# Edits to an antibody Fv against a Micromonospora anti-sigma factor antagonist

Target, the anti-sigma factor antagonist from Micromonospora: MSVVGDRFVSMEQRDDRLHMEITVADHAVEMRATGEVDIATVGAFRSALWAAPARPALRLDLSGVSLLSAAGVRALVAAHLRVRARGGELVLLRPDPVVERVLRATGLHRVIPIVDPCSDRELVPC

Starting Fv, with heavy (HC) and light (LC) chains each numbered sequentially: VH: QVQLQQPGAELVKPGTSMKLSCKASGYDITGHFMHWVKQRPGQGLEWIGMIQPLLGFIKYNENFKSKATLTVDKSSSTAYMQFSSLTSEDSAVYYCVRDHDDEDSSSLLFLYWGQGTTLTVSS VL: DIVLTQSPASLAVSLGQRATISCRASESVIWSGEIHLHWYQQKPGQPPKLLIFRASSLQSGIPVRFSGSGSRTDFTLTINPVEADDVATYYCHQGNPNSLTFGSGTKLEIK

Predicted complex (target, then binder):
């Protein structure tokens, strides 16, 4: 059974160093970023986030992201504010340890939820 | 050694606008959330909004969106809250408050408080 | 918005006795895997001071006679034993970034 329900739309945006996958379901937009988010790619990153239809959740999987620049962090803030204005919630999933440290050092995790089951269970074996 | 310095009192006429200041020392003002909180005499606390300049983040309590504007001047290490058109209902103590330092926590905690500015709006 | 209802509005307690202050949230205060319910003490002419964070964690420098408990929507601040220095107004606060709110306060007096 598909996790995305009976209706979904899968969209793909691609840059030389950034790949975006988008799947739309009734209750959530599932999005996966792979590659680097920097000045050269952040336009594609923003465009994919902006194109997401309104749903109760926008779930962005960052497990494939090897670099998140300051521009990428600001793009996440802008996406968060837009998603909230439309009644939804942006959730960041599975950032690798280097990216997660950047997000926490900037304080983004205090306004956007960041979920990493293995990291969140550091006190309990995965 | 985080310190937030606010003027003790301000007296203003109704219908004017004004800007309350909060001078920060002991840290980089652009790197942390700064909140503003209102307390009318003998009343409870109301959250006005928060700003974090490095993130480009500003959020307001819906009740204050048309009343207050939050800014930060990095060069003077000063946060500001500017009022539009003041009324007697704006008479209150206003606090600036800085968030805590624990990067492992997802909480917004009101740890460092200014001493507050008592604003009186009176003819 | 998450509404915080504190009870009682005021409380008179003899020195050495236990004071119990309740805070009820209109919906869960759990956000991003943490409890976002905190307690503050405010004495006249002073800003509020953080006492308890995340329902039950004691802030550095706060006496151990202050404690907090609760889950999801129902929370309690306990002062045991009450001392003269505890005369103040106590506020609960929930720090969900989408709806930051305070309780209406509980004034503690010595009888």
């Amino acid at each position: 059974m598909s996790v995305v329900g009976d209706r979904f739309v899968s969209m793909e945006q691609r840059d030389d160093r950034l790949h975006m996958e988008i799947t739309v379901a009734d209750h959530a937009v599932e999005m996966r970023a792979t590659g680097e988010v920097d000045i050269a790619t952040v336009g594609a990153f923003r465009s994919a986030l902006w194109a997401a239809p309104a749903r109760p959740a926008l779930r962005l999987d960052l497990s494939g992201v090897s670099l998140l620049s300051a521009a990428g962090v600001r793009a996440l803030v802008a996406a968060h504010l837009r998603v909230r204005a439309r009644g939804g919630e942006l959730v960041l999933l599975r950032p690798d340890p280097v990216v997660e440290r950047v997000l926490r050092a900037t304080g983004l995790h205090r306004v956007i939820p960041i979920v990493d089951p293995c990291s969140d269970r550091e006190l309990v074996p995965c | 050694q985080v310190q937030l310095q606010q003027p003790g009192a301000e007296l203003v006429k109704p219908g004017t606008s004004m800007k309350l200041s909060c001078k920060a020392s002991g840290y980089d003002i652009t790197g942390h959330f700064m909140h503003w909180v209102k307390q009318r005499p003998g009343q409870g606390l109301e959250w006005i909004g928060m700003i974090q300049p490095l993130l480009g983040f500003i959020k307001y309590n819906e009740n204050f969106k048309s009343k207050a504007t939050l800014t930060v001047d990095k060069s003077s290490s000063t946060a500001y809250m500017q009022f539009s058109s003041l009324t007697s209902e704006d008479s209150a103590v206003y606090y600036c408050v800085r968030d805590h330092d624990d990067e492992d926590s997802s909480s917004l905690l009101f740890l460092y408080w200014g001493q507050g500015t008592t604003l009186t709006v009176s003819s | 918005d998450i509404v915080l209802t504190q009870s009682p509005a005021s409380l008179a307690v003899s020195l050495g006795q236990r004071a119990t202050i309740s805070c009820r949230a209109s919906e869960s205060v759990i956000w991003s895997g943490e409890i976002h319910l905190h307690w503050y003490q405010q004495k006249p002419g002073q800003p509020p001071k953080l006492l308890i964070f995340r329902a039950s964690s004691l802030q550095s420098g706060i006496p151990v006679r202050f404690s907090g408990s609760g889950s999801r929507t129902d929370f309690t601040l306990t002062i045991n034993p009450v001392e003269a220095d505890d005369v103040a107004t106590y506020y609960c606060h929930q720090g969900n970034p989408n709806s930051l709110t305070f309780g209406s306060g509980t004034k503690l007096e010595i009888k």

All structures and outcomes described here came from prediction rather than measurement.

## Candidate 1: HC S106Y

HC S106Y was expected to strengthen the complex and became the current lead. The CDR-H3 serine had only grazed target H109 and R110, whereas tyrosine lay along H109 through P113. The ring probably helped by covering more surface, although the pose also shifted, bringing HC G31 and H32 into hydrogen bonds with target R110.

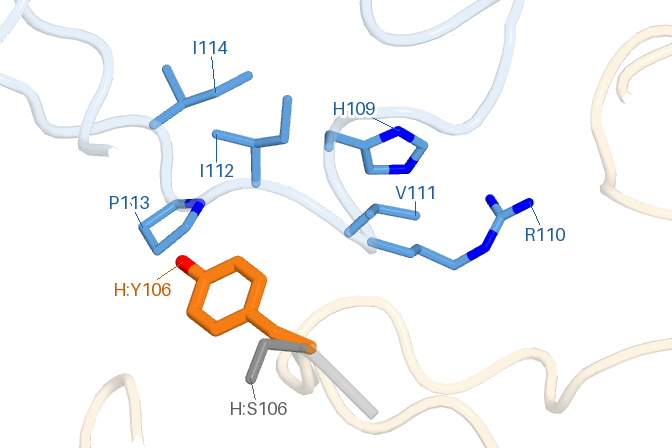
HC S106Y beside target H109 to I114, with the old binder overlaid on the new pose (old side chain gray, new orange, target blue). Each close-up shows one of several predicted models, with close polar atoms joined by dashes; only those that persist from model to model count as bonds in the text.

## Candidate 2: HC G31A, HC L55V and LC P97F

With these edits, predicted binding fell far below the current lead, which was retained. HC A31 lost the glycine's backbone hydrogen bond to target R110. In CDR-H2, HC V55 kept hydrophobic contacts but lost the backbone bond to target R74. In CDR-L3, LC F97 made only glancing contacts where proline had rested against target L81 and R84. The pose moved, and no edit could be blamed alone.

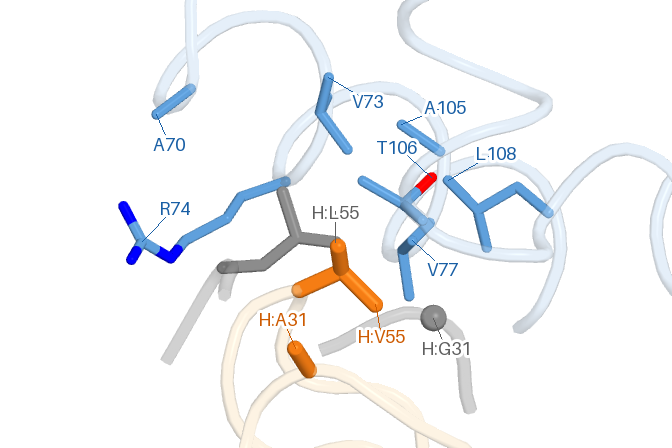
HC L55V and G31A with target A70, V73, R74, V77, A105, T106 and L108.

## Candidate 3: HC L54G, E103P and Y106N

The computed effect on binding was positive, and all three edits were carried forward. HC G54 gave up packing on target T106. HC P103 replaced glutamate's salt bridges to target R104 and R110 with backbone hydrogen bonds to R104 and H109, while HC N106 traded the tyrosine's broad contact for a hydrogen bond to R104. The pose shifted again, returning HC L55 to target V77 and L108. Proline may have steadied CDR-H3, but its contribution was not isolated.

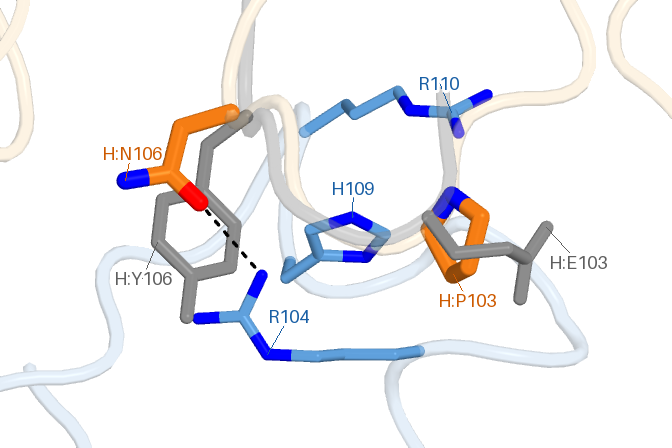
HC Y106N and E103P near target R104, H109 and R110, with the old binder overlaid on the new pose.

## Candidate 4: HC Q52I, HC L108V and LC S32E

These edits were predicted to weaken the complex greatly and were dropped. In CDR-H2, HC I52 packed against target L108 but could not reproduce glutamine's hydrogen bond to the T106 backbone. The shorter HC V108 scarcely reached target R110, and LC E32 lost the serine's contact with P113. Any of these losses may have contributed.

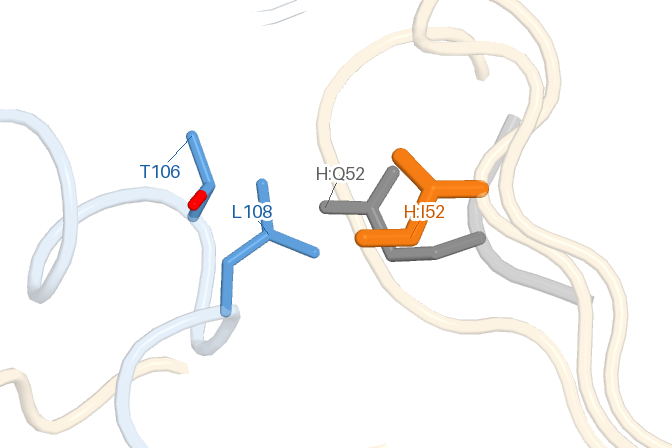
HC Q52I beside target T106 and L108.

## Candidate 5: HC L108D

With HC L108D, the binder likely ranked far below the current lead, and the edit was discarded. The CDR-H3 leucine had packed against target R110. The variant could not be placed reliably, so its contacts remained unknown. Although aspartate can pair with arginine, this position probably needed nonpolar bulk, consistent with valine's poor reach in candidate 4.

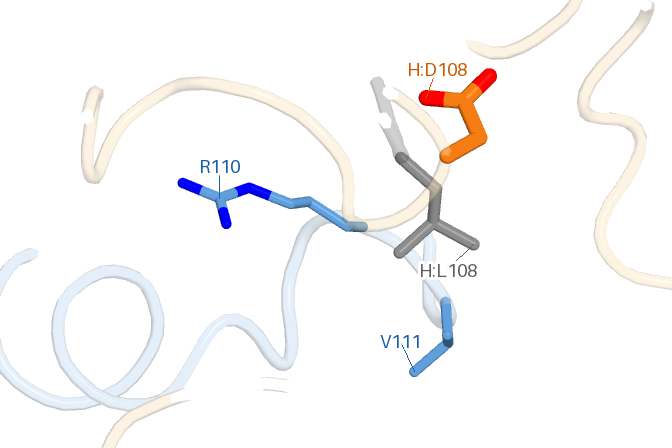
HC L108D near target R110 and V111, with the variant overlaid on the earlier design's pose.

## Candidate 6: HC Q52N, HC L111E and LC S32K

Computed binding declined, and the current lead stood. HC N52, one carbon shorter than glutamine, lost the hydrogen bond to target T106. HC position 111 had no stable target contact before or after. LC K32 exchanged packing on target P113 for a hydrogen bond to the I114 backbone. Two CDR-H3 backbone bonds to target R110 also disappeared, leaving several possible causes.

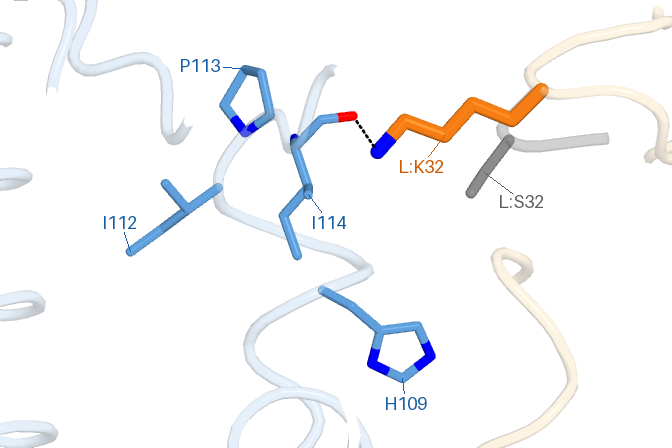
LC S32K near target H109, I112, P113 and I114, with the old binder overlaid on the new pose.

## Candidate 7: HC H32S

HC H32S was expected to leave binding essentially unchanged and was not adopted. This CDR-H1 histidine had already lost its bond to target R110 in candidate 3, and serine made no lasting contact either.

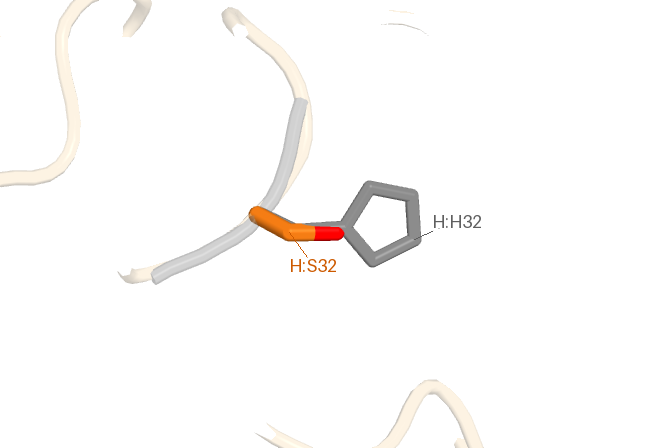
HC H32S, with no target residue close enough to be drawn.

## Candidate 8: HC G54N, HC F57P and LC P97F

This combination ranked far below the current lead in predicted binding and was rejected. HC N54 lost the glycine's faint contact with target R74. HC P57 removed the CDR-H2 ring that had covered target V77 and V111, plausibly a costly loss. LC F97 packed against target H80, L81 and V111 but no longer against R110.

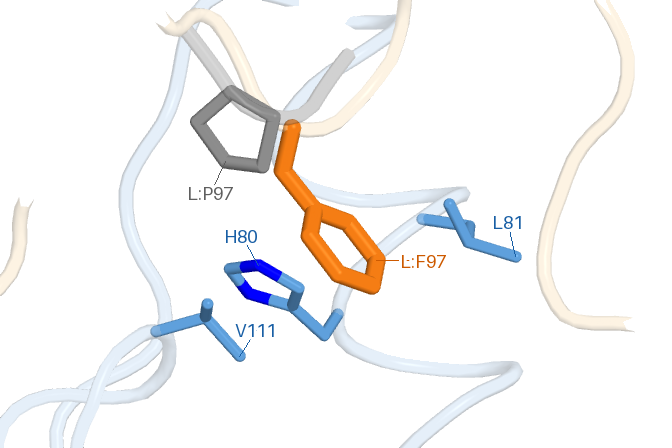
LC P97F against target H80, L81 and V111, with the old binder overlaid on the new pose.

## Candidate 9: HC N106A

The computed effect of HC N106A on binding was negative, so asparagine stayed. Alanine lost the hydrogen bond to target R104 and only brushed H109 and R110. Together with candidate 1, this suggested that the position benefited from a side chain long enough to engage the target, through either packing or hydrogen bonding.

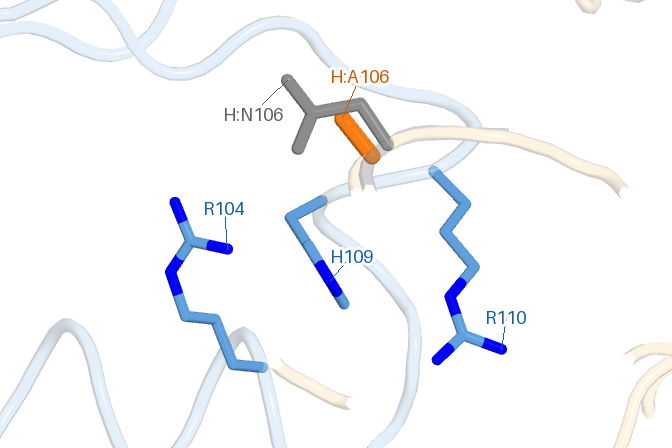
HC N106A near target R104, H109 and R110.

## Candidate 10: HC L55R, F57Y and P103R

These edits were expected to weaken the complex sharply, and none was kept. HC R55 retained contact with target T106 but lost leucine's packing on V77 and L108. HC Y57 added target H80 and L81 to the phenylalanine's contacts, and HC R103 preserved both of proline's backbone bonds. Lost hydrophobic packing and added positive charge near an arginine-rich surface were both plausible causes.

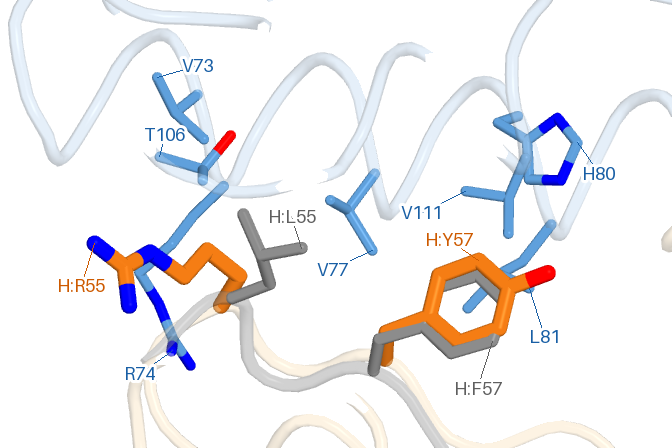
HC L55R and F57Y with target V73, R74, V77, H80, L81, T106 and V111.

## Candidate 11: LC P97K

With LC P97K, predicted binding was about level with the current lead, so proline remained. Lysine lay against target R84 instead of R110 and V111. Neighboring LC N98 left R84 and hydrogen-bonded to H80, while HC L108 picked up target V111. These exchanges may have balanced out.

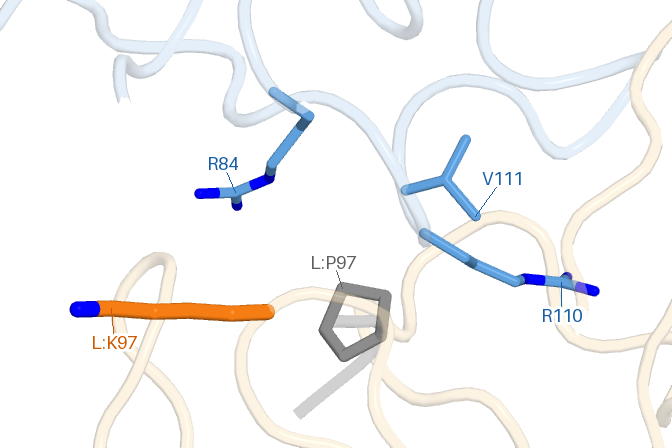
LC P97K with target R84, R110 and V111.

## Candidate 12: HC F57V

Computed binding worsened with HC F57V, which was set aside. Valine still touched target V77 but no longer reached V111, and two CDR-H3 contacts with R110 were lost. Spanning both target valines appeared to require a larger side chain.

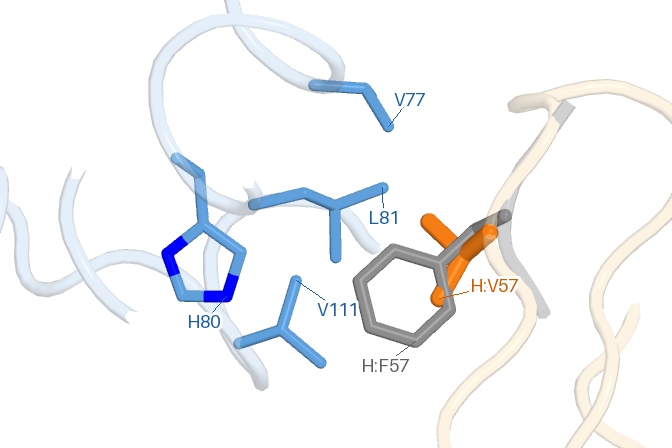
HC F57V near target V77, H80, L81 and V111.

## Candidate 13: HC F33W

HC F33W was predicted to make little difference, and the current lead was kept. In CDR-H1, tryptophan preserved phenylalanine's packing on target G107 and V111 and added a hydrogen bond to the G107 backbone. The contacts did not explain why this brought no clear gain.

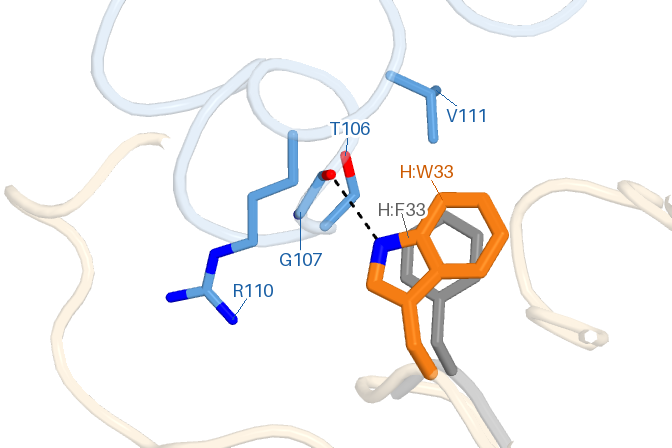
HC F33W with target T106, G107, R110 and V111.

## Candidate 14: HC F57Y, HC H100Q and LC N98Y

With these edits, the binder likely ranked above the current lead, which it replaced. HC Y57 kept target V77 and V111 and added L81. HC Q100 preserved histidine's packing and backbone bond to target R110. LC Y98 gave up asparagine's hydrogen bond to target R84 but still packed there, and also packed against and hydrogen-bonded to E89. The wider aromatic coverage may have helped, but no edit was tested alone, and HC F57Y had also appeared in the much poorer candidate 10.

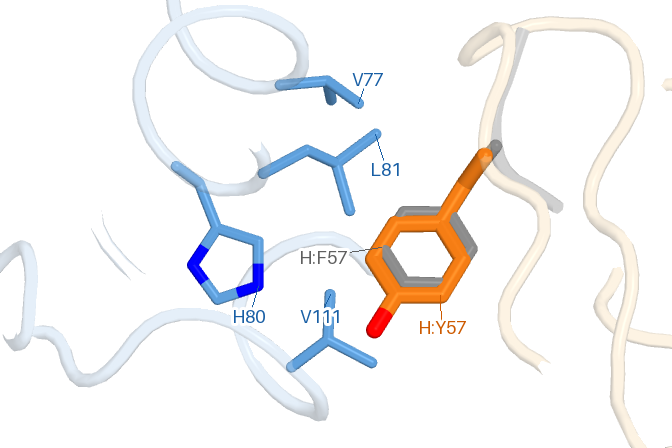
HC F57Y against target V77, H80, L81 and V111.

## Candidate 15: HC G56W

The computed effect of HC G56W on binding was flat, and it was not retained. The CDR-H2 glycine had lightly touched target V77 and L81, whereas tryptophan packed against R74. That contact, probably at the rim of the interface, appeared to add little.

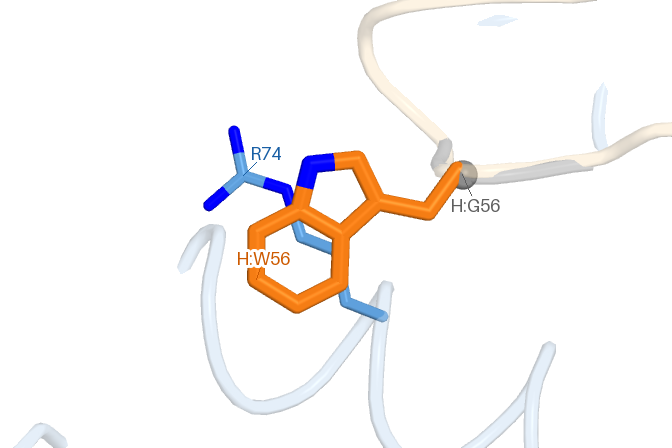
HC G56W beside target R74.

## Final design and target preferences

Candidate 14 was the best overall, with a confidently modelled interface and far better predicted binding than the start. It carried HC L54G, F57Y, H100Q, E103P and S106N, and LC N98Y.

Final sequence: VH: QVQLQQPGAELVKPGTSMKLSCKASGYDITGHFMHWVKQRPGQGLEWIGMIQPGLGYIKYNENFKSKATLTVDKSSSTAYMQFSSLTSEDSAVYYCVRDQDDPDSNSLLFLYWGQGTTLTVSS VL: DIVLTQSPASLAVSLGQRATISCRASESVIWSGEIHLHWYQQKPGQPPKLLIFRASSLQSGIPVRFSGSGSRTDFTLTINPVEADDVATYYCHQGNPYSLTFGSGTKLEIK

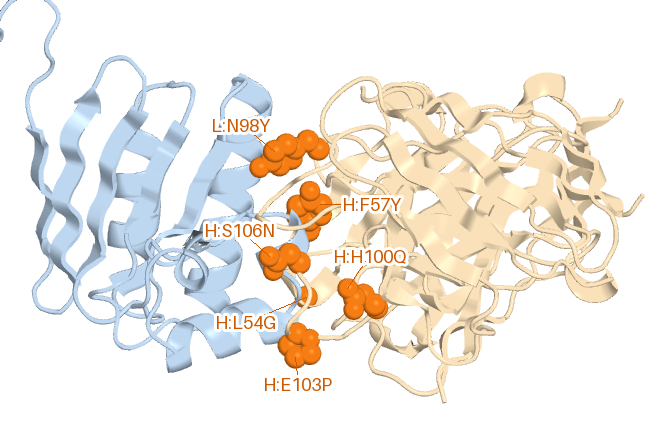
The final complex, with the target pale blue, the binder pale orange and side chains that differ from the start as orange spheres.

The predictions favored surrounding target R110 with an acidic partner at HC D99, backbone hydrogen bonds from CDR-H3 and nonpolar packing from HC L108. The hydrophobic patch of target V77, L81, L108 and V111 suited leucine at HC 55 and an aromatic ring at HC 57. Further rings at HC 33 and LC 31 covered target G107 and R110 through P113, although edits at these positions were limited to HC F33W. The preferred polar partners were asparagine at HC 106 for target R104 and, on evidence from combined edits only, glutamine at HC 52 for the T106 backbone and tyrosine at LC 98 for E89.

Single edits argued against aspartate at HC 108, valine at HC 57 and alanine at HC 106. Less directly, the predictions disfavored replacing HC Q52 or L55, adding arginines to these loops, or placing phenylalanine at LC 97. Extra bulk at HC 33 or 56 offered no predicted advantage.